Researcher: The target is a tail assembly chaperone from Xanthomonadaceae: MARIKLLKTRTVVRPCELTQFDEDGKAHQFKVRIRFVVISREQWEAMTNSDDDRLLYDVVVDRIEDEIEGDDGSVLTPEDAKAAIRGDLSLTAQVVDHFMELNFGAAAKNARRSRAR

The starting design is a 72-residue minibinder: DQPKVQRRIANIERLLVEGVQDEEIKAELLERLEDLLERVEEVGDDEEALEELQEEASEVFDEIMDALEAQN

Folding the sequences together gives this model.
């Protein structure tokens, strides 16, 4: 029987530039630090066998690390900040794109850098 | 069993839709996943047939992972 060593769940903070569009279609850009859950290929495969039907955003975003102001001017809790971004599908998609670059791109970029050296 | 295989295919489809940006690859893999779902319904509780469909679903999953690595 082969021994299996499971990797511990890891999170990484990444500064993300996000774009939000107002009612007139004008773009508003801002930066926010987001803590993402790093997920291995084995963990992705295991998740396909689960009954977890959450959106990827809910799976991969651990915490919003910067303060976000609510509609009433108050500072949102971390949970409410995560939920506020989730409420905007365009922002949610952008956050998932940042996650994909972090989670899948790092190995490919490191491999290319190693070969160039 | 049949409901487990259906759930797994749905989970794979969600990953494909939310993660893969290449519209040609996405459309191709979506078509394969929808075909698999139809075949899962047709085979019912035939465990051997379900295992074959499970293996095909795993192939699609592997192609999704490869696509995510290539696009990033």

How does it sit?

Modeller: Its first and third helices form the interface. On helix 1, Arg8, Asn11 and Ile12 gather around target Thr48, Arg7 and Arg14 meet the acidic target loop at Asp51 to Asp53, and Leu15 and Glu18 reach target Leu56. On helix 3, Phe61, Met65 and Leu68 cover a hydrophobic patch of target Trp44, Met100 and Phe104, while Asp62, Asp66 and Glu69 pair with target Arg41. All structures and binding outcomes here are predictions, with no measured affinities behind them.

Researcher: If p.Arg7Lys/p.Leu15Tyr/p.Gln21Arg/p.Asn72Thr were built, would it be expected to outbind the starting design?

Modeller: Most likely, yes. Lys7 adds a salt bridge to target Asp53, and Arg21, in the loop after helix 1, turns a hydrogen bond with target Asp97 into a salt bridge. Tyr15 extends leucine's packing to target Met47 and Thr48 and hydrogen-bonds to the Met47 backbone. The terminal Thr72 keeps asparagine's packing but loses its backbone bond to target Glu101, and Arg8 loses its salt bridge to target Glu45. The substitutions arrive together, so this mutant credits none individually. It becomes the working design.

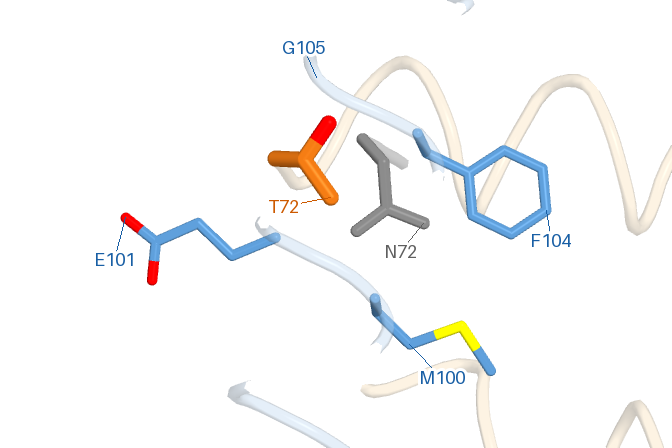
Close-up of p.Asn72Thr by target Met100, Glu101 and Phe104, with the old side chain gray, the new one orange and target residues blue. Here and below, any dashes link polar atoms that lie close in one sampled model; a bond that most other predictions lack is treated as absent in the text.

Researcher: Is p.Arg8Lys/p.Glu18Gln/p.Met65Leu/p.Glu69Phe predicted to be a stronger binder than the working design, or a weaker one?

Modeller: Weaker, by prediction. Lys8 keeps a hydrogen bond to target Asn49 but leaves Thr48, and Gln18 gives up glutamate's hold on target Leu55 and Leu56. Tyr15 also loses much of its packing. Leu65 matches methionine's contacts and Phe69 settles against target Phe104, Ala107 and Ala108, but apparently that cannot offset the losses on helix 1.

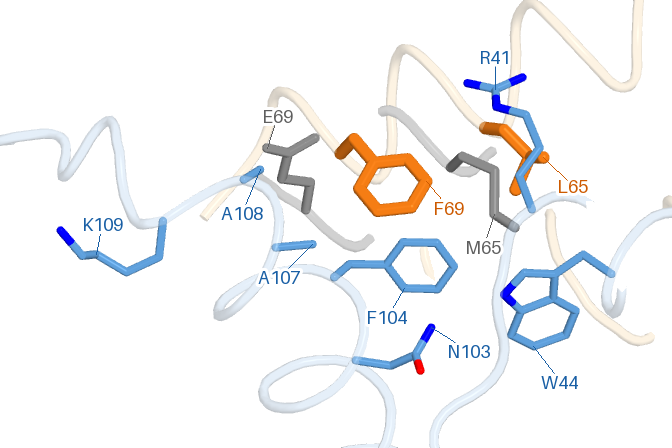
Close-up of p.Met65Leu/p.Glu69Phe with target Arg41, Trp44, Phe104 and Ala108.

Researcher: Judge p.Arg14Leu/p.Tyr15Phe/p.Glu18Phe/p.Glu69Lys: does predicted binding drop?

Modeller: Yes, it is predicted to drop steeply, and no reliable binding arrangement emerges. Arg14, Tyr15 and Glu18 each hydrogen-bond to the target backbone in the working design, and their replacements have no polar side-chain groups to do so. That is a plausible cause, though the effect of reversing the charge at 69 cannot be separated out.

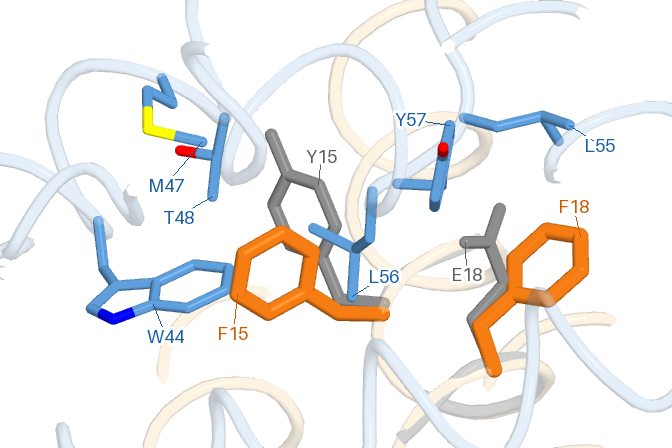
Close-up of p.Tyr15Phe/p.Glu18Phe, overlaid on the working design's pose, with target Trp44, Met47, Leu55 and Leu56.

Researcher: What is the predicted net effect of p.Lys7Glu/p.Arg21Lys/p.Glu59Val/p.Glu69Met?

Modeller: A large loss in computed binding. Glu7 forfeits the salt bridge to target Asp53 and brings negative charge to an acidic loop, making it the likeliest suspect. Lys21 still pairs with target Asp97, Met69 rests on target Phe104 and Ala107, and position 59 on helix 3 has no lasting contact either way. Tyr15 also loses its bond to target Met47.

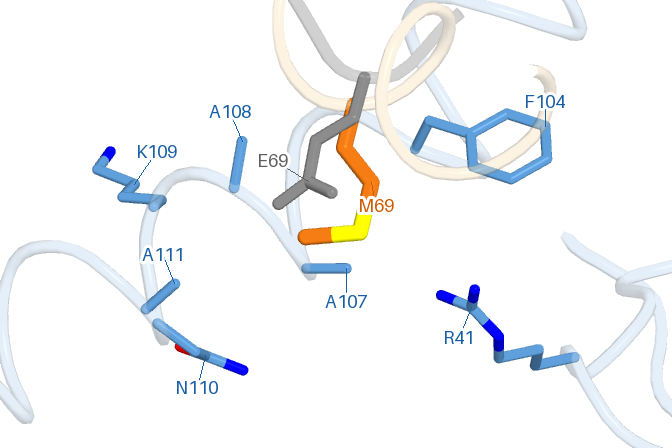
Close-up of p.Glu69Met with target Arg41, Phe104 and Ala107.

Researcher: Would p.Arg8Asn alone be expected to beat the working design?

Modeller: Probably not; it is predicted to fall far short, with no convincing placement on the target. Arg8 lies against target Thr48 and hydrogen-bonds to both it and Asn49. Asparagine is polar too, but uncharged and probably too short to do the same job.

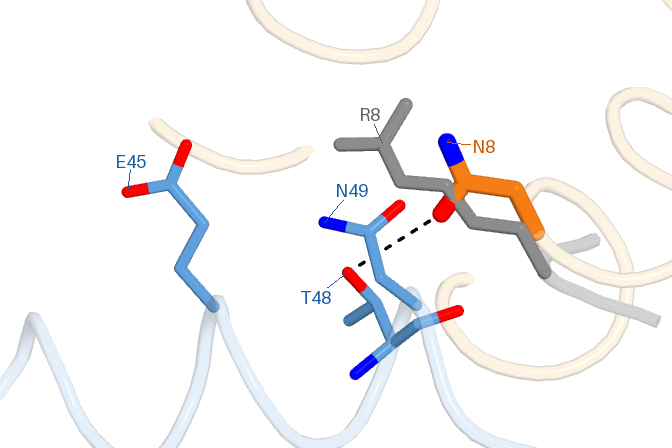
Close-up of p.Arg8Asn with target Glu45, Thr48 and Asn49.

Researcher: Which describes p.Thr72Leu in the predictions, stronger or weaker?

Modeller: A weaker predicted binder. Leucine keeps threonine's packing on target Met100, Glu101 and Phe104, and even adds Gly105. The contacts don't explain the decline, but they show that touching more of the target need not help.

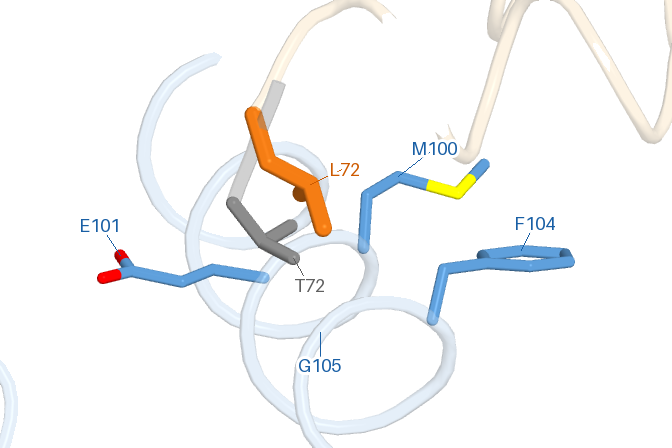
Close-up of p.Thr72Leu with target Met100, Glu101, Phe104 and Gly105.

Researcher: Does modelled binding drop with p.Leu68Trp?

Modeller: No, it is predicted to climb. Leu68, late in helix 3, touches target Met100 and Phe104, and tryptophan keeps both while reaching target Trp44. Its broad ring probably fills the hydrophobic patch better. The gain comes even though Tyr15 loses touch with target Met47 and Asp62 ends up near the like-charged target Glu45. This mutant is now the working design.

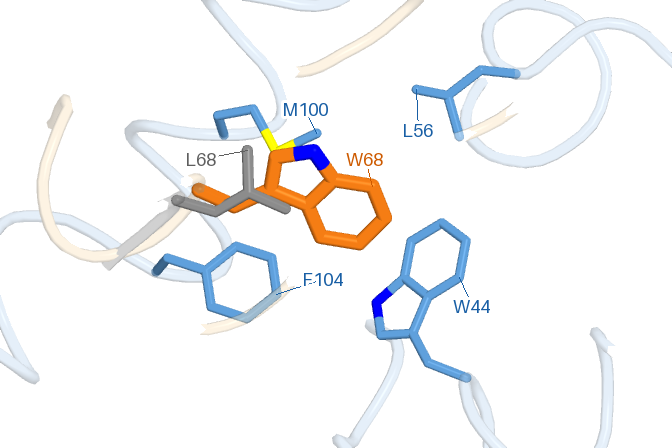
Close-up of p.Leu68Trp with target Trp44, Leu56, Met100 and Phe104.

Researcher: What net change is predicted for p.Lys7His/p.Asn11Tyr/p.Glu18Gln/p.Thr72Tyr?

Modeller: A heavy loss in predicted binding, leaving no trustworthy pose. Histidine, being mostly neutral, is a poor substitute for Lys7 in the salt bridge to target Asp53. A bulky tyrosine replaces Asn11, which bonds to the target backbone at Thr48 and Ser50. Glu18's hold on target Leu56 and Thr72's seat on target Met100 are also at risk, so blame cannot be assigned.

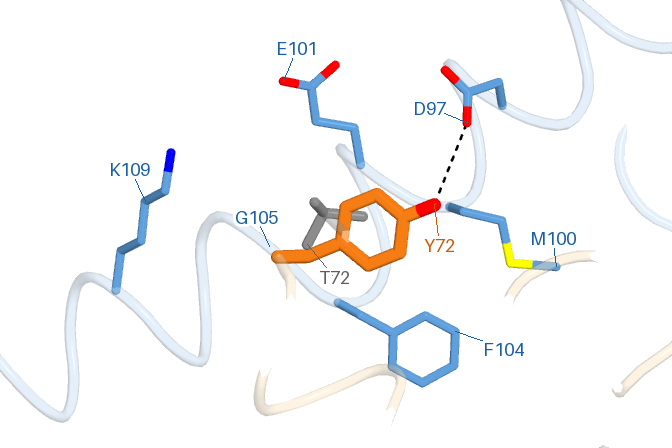
Close-up of p.Thr72Tyr with target Met100, Glu101 and Lys109.

Researcher: Assuming p.Arg14Glu were made, should we expect it to bind better than the working design?

Modeller: Probably not; the prediction is much worse, and the binder finds no clear position. Arg14 hydrogen-bonds to the target backbone at Asp52 and Arg54 and lies against Asp53. Glutamate cannot donate those bonds, and the loop's aspartates would likely repel it.

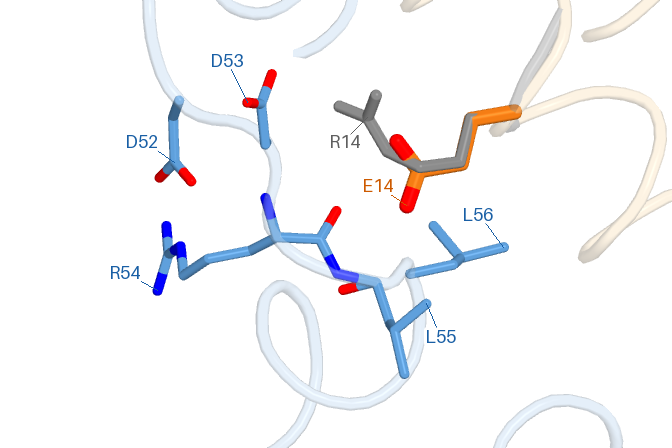
Close-up of p.Arg14Glu, overlaid on the working design's pose, with target Asp52, Asp53 and Arg54.

Researcher: Is p.Arg8Gln/p.Ile12Leu/p.Arg21Ile/p.Asp66Glu modelled as stronger or weaker?

Modeller: Far weaker in the model. In this working design Arg8 again pairs with target Glu45, whereas Gln8 only grazes Thr48 and Asn49. Ile21 abandons target Ala93 and Asp97, and Glu66 and Glu69 both lose their link to target Arg41. Leu12 still rests on target Thr48. New contacts form, including Lys7 pairing with target Asp51, but the lost charge pairs seem to outweigh them.

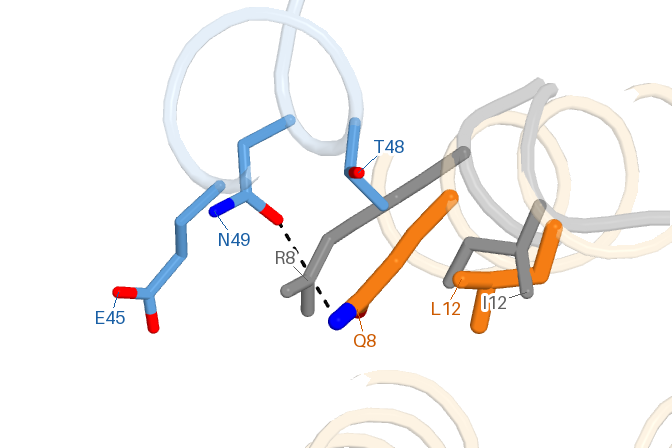
Close-up of p.Arg8Gln/p.Ile12Leu with target Glu45, Thr48 and Asn49.

Researcher: Take p.Glu69Met by itself: does predicted binding fall?

Modeller: Yes, predicted binding falls. With Trp68 in place, Glu69 forms a salt bridge to target Arg41 and touches Phe104. Methionine keeps Phe104 and adds Ala108, and Met65 also gains target Phe104, but the salt bridge goes, as does the one from Asp66. Pairing with Arg41 appears to be worth more than the extra hydrophobic contact.

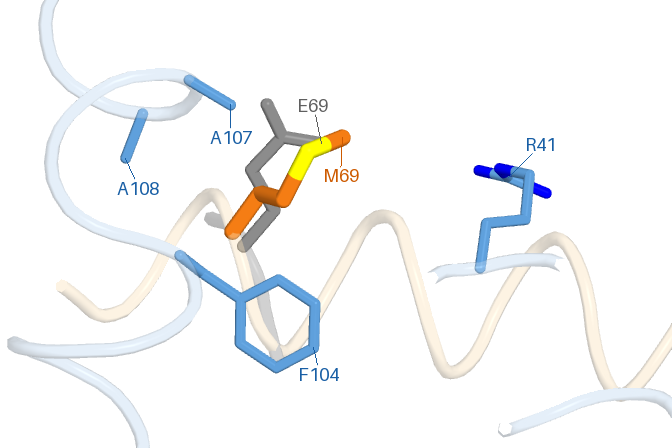
Close-up of p.Glu69Met with target Arg41, Phe104 and Ala108.

Researcher: What is the computed net effect of p.Arg8Glu/p.Glu18Ala/p.Arg21Asp/p.Trp68Leu?

Modeller: A large predicted loss, with no dependable model of the complex. Glu8 and Asp21 put acids where arginines paired with target Glu45 and Asp97, probably turning attraction into repulsion. Ala18 cannot make glutamate's bond to target Leu56, and Leu68 gives up the ring that reached target Trp44. Any of these could contribute.

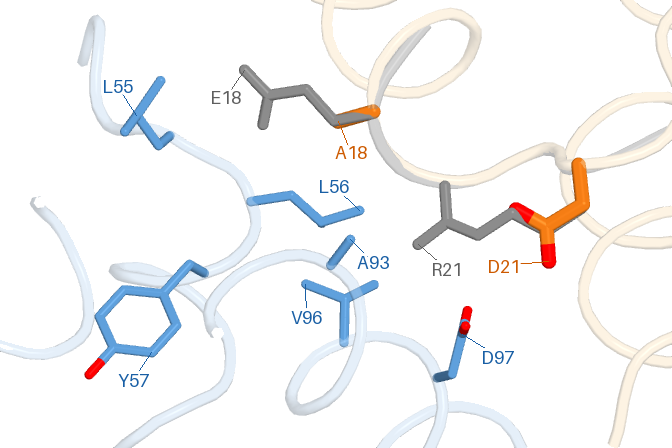
Close-up of p.Glu18Ala/p.Arg21Asp, overlaid on the working design's pose, with target Leu55, Leu56, Ala93 and Asp97.

Researcher: Would p.Lys7Arg/p.Asn11Met/p.Glu18Asp/p.Glu69Asp be predicted to outdo the working design?

Modeller: Probably not; it is expected to trail badly, and its placement is uncertain. Every charge is preserved, but the shorter aspartates may not reach the target's Leu56 backbone and Arg41. Methionine cannot reproduce Asn11's hydrogen bonds. Arginine at 7 is compatible with the starting pose, so it is a less likely cause.

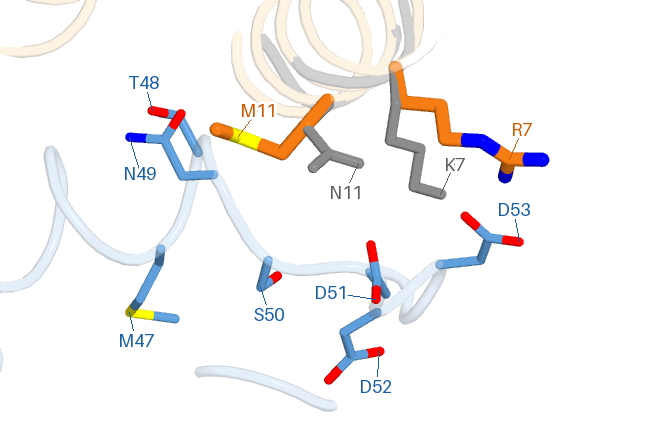
Close-up of p.Lys7Arg/p.Asn11Met, overlaid on the working design's pose, with target Thr48, Ser50, Asp51 and Asp53.

Researcher: Does p.Asn11Asp come out as a stronger or a weaker predicted binder?

Modeller: A much weaker one in the prediction, with no settled pose. Aspartate is nearly the same shape, but lacks the amide that can donate hydrogen bonds to the backbone of target Thr48 and Ser50. It also adds negative charge beside the acidic loop. Chemistry, more than size, seems decisive here.

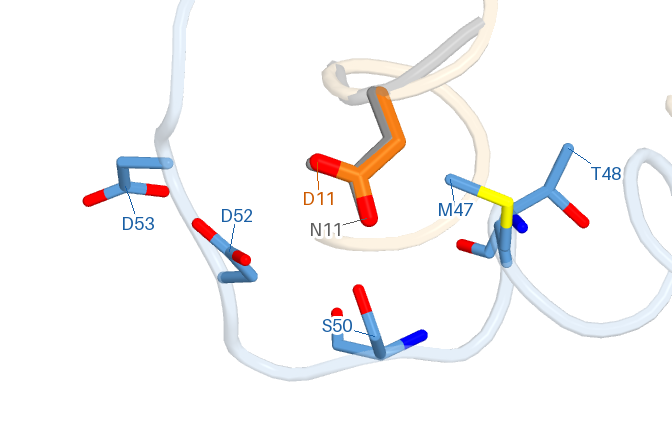
Close-up of p.Asn11Asp, overlaid on the working design's pose, with target Thr48, Ser50, Asp52 and Asp53.

Researcher: Judge p.Arg8Ala/p.Arg21Lys/p.Ser58Asp/p.Phe61Met: does computed binding decline?

Modeller: Yes, computed binding declines sharply, and no credible pose remains. Arg8 pairs with target Glu45, and Ser58 on helix 3 hydrogen-bonds to it; the mutant removes that positive charge and puts an acid in the serine's place. It also loses the Phe61 ring against target Trp44 and Thr48. Lys21 at least keeps its charge. The individual effects remain unresolved.

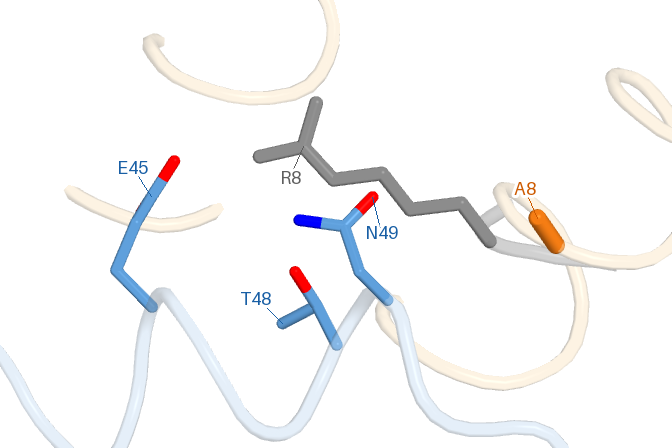
Close-up of p.Arg8Ala, overlaid on the working design's pose, with target Glu45, Thr48 and Asn49.

Researcher: What net effect is expected from p.Trp68Ile?

Modeller: A large loss in predicted binding. Isoleucine touches target Met100 and Phe104 but no longer reaches Trp44. Leucine also misses Trp44, and both rank below tryptophan, which supports the value of spanning the patch. Isoleucine's branching close to the backbone may also suit the helix less well.

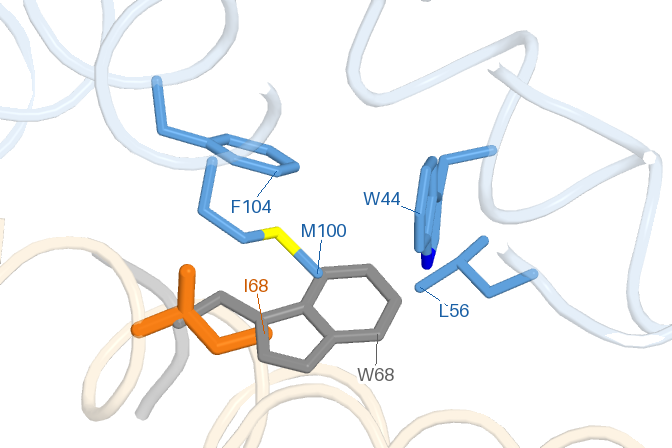
Close-up of p.Trp68Ile with target Trp44, Met100 and Phe104.

Researcher: If p.Arg21Gln were built, would it be expected to beat the working design?

Modeller: Probably not; it is predicted to fall short. Arg21 makes a salt bridge with target Asp97 and a hydrogen bond to the Ala93 backbone, whereas glutamine only hydrogen-bonds to Asp97. Because this restores the starting residue and changes nothing else, it suggests that arginine contributed to the first mutant's gain.

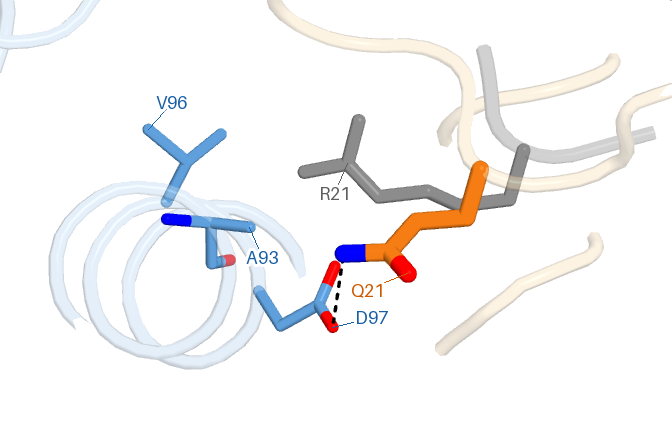
Close-up of p.Arg21Gln with target Ala93, Val96 and Asp97.

Researcher: Which design is best overall?

Modeller: The one carrying p.Arg7Lys/p.Leu15Tyr/p.Gln21Arg/p.Leu68Trp/p.Asn72Thr, which has a confidently modelled interface and is predicted to bind far better than the start. Its sequence is: DQPKVQKRIANIERYLVEGVRDEEIKAELLERLEDLLERVEEVGDDEEALEELQEEASEVFDEIMDAWEAQT

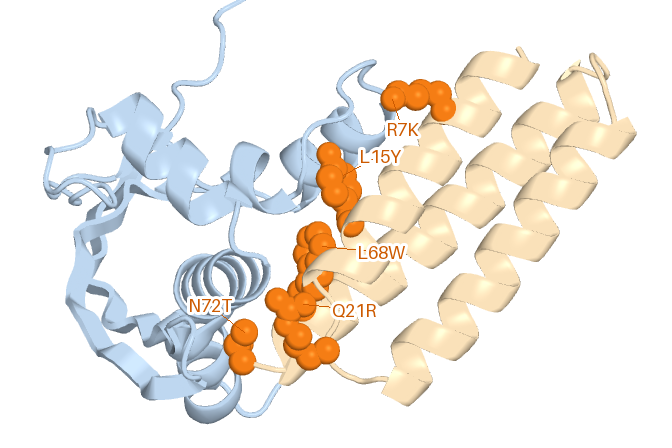
The whole final complex, with the target pale blue, the binder pale orange and side chains that differ from the start as orange spheres.

Researcher: What does this target want from a binder?

Modeller: The predictions favor a polar helix 1 with Arg8 at target Glu45 and Thr48, Asn11 and Arg14 bonding to the backbone in and beside the acidic loop, and Arg21 at target Asp97. On helix 3 they favor a large aromatic at 68, spanning target Trp44, Met100 and Phe104, and glutamate at 69 for target Arg41. Single substitutions support each of these. Lys7, Tyr15, Glu18, Phe61 and Asp66 also look worth keeping, though they were only changed in combinations. The predictions argue against acids facing the acidic loop, a short side chain at 8, smaller aliphatic residues at 68, leucine in place of Thr72, and trading salt bridges for hydrophobic contact.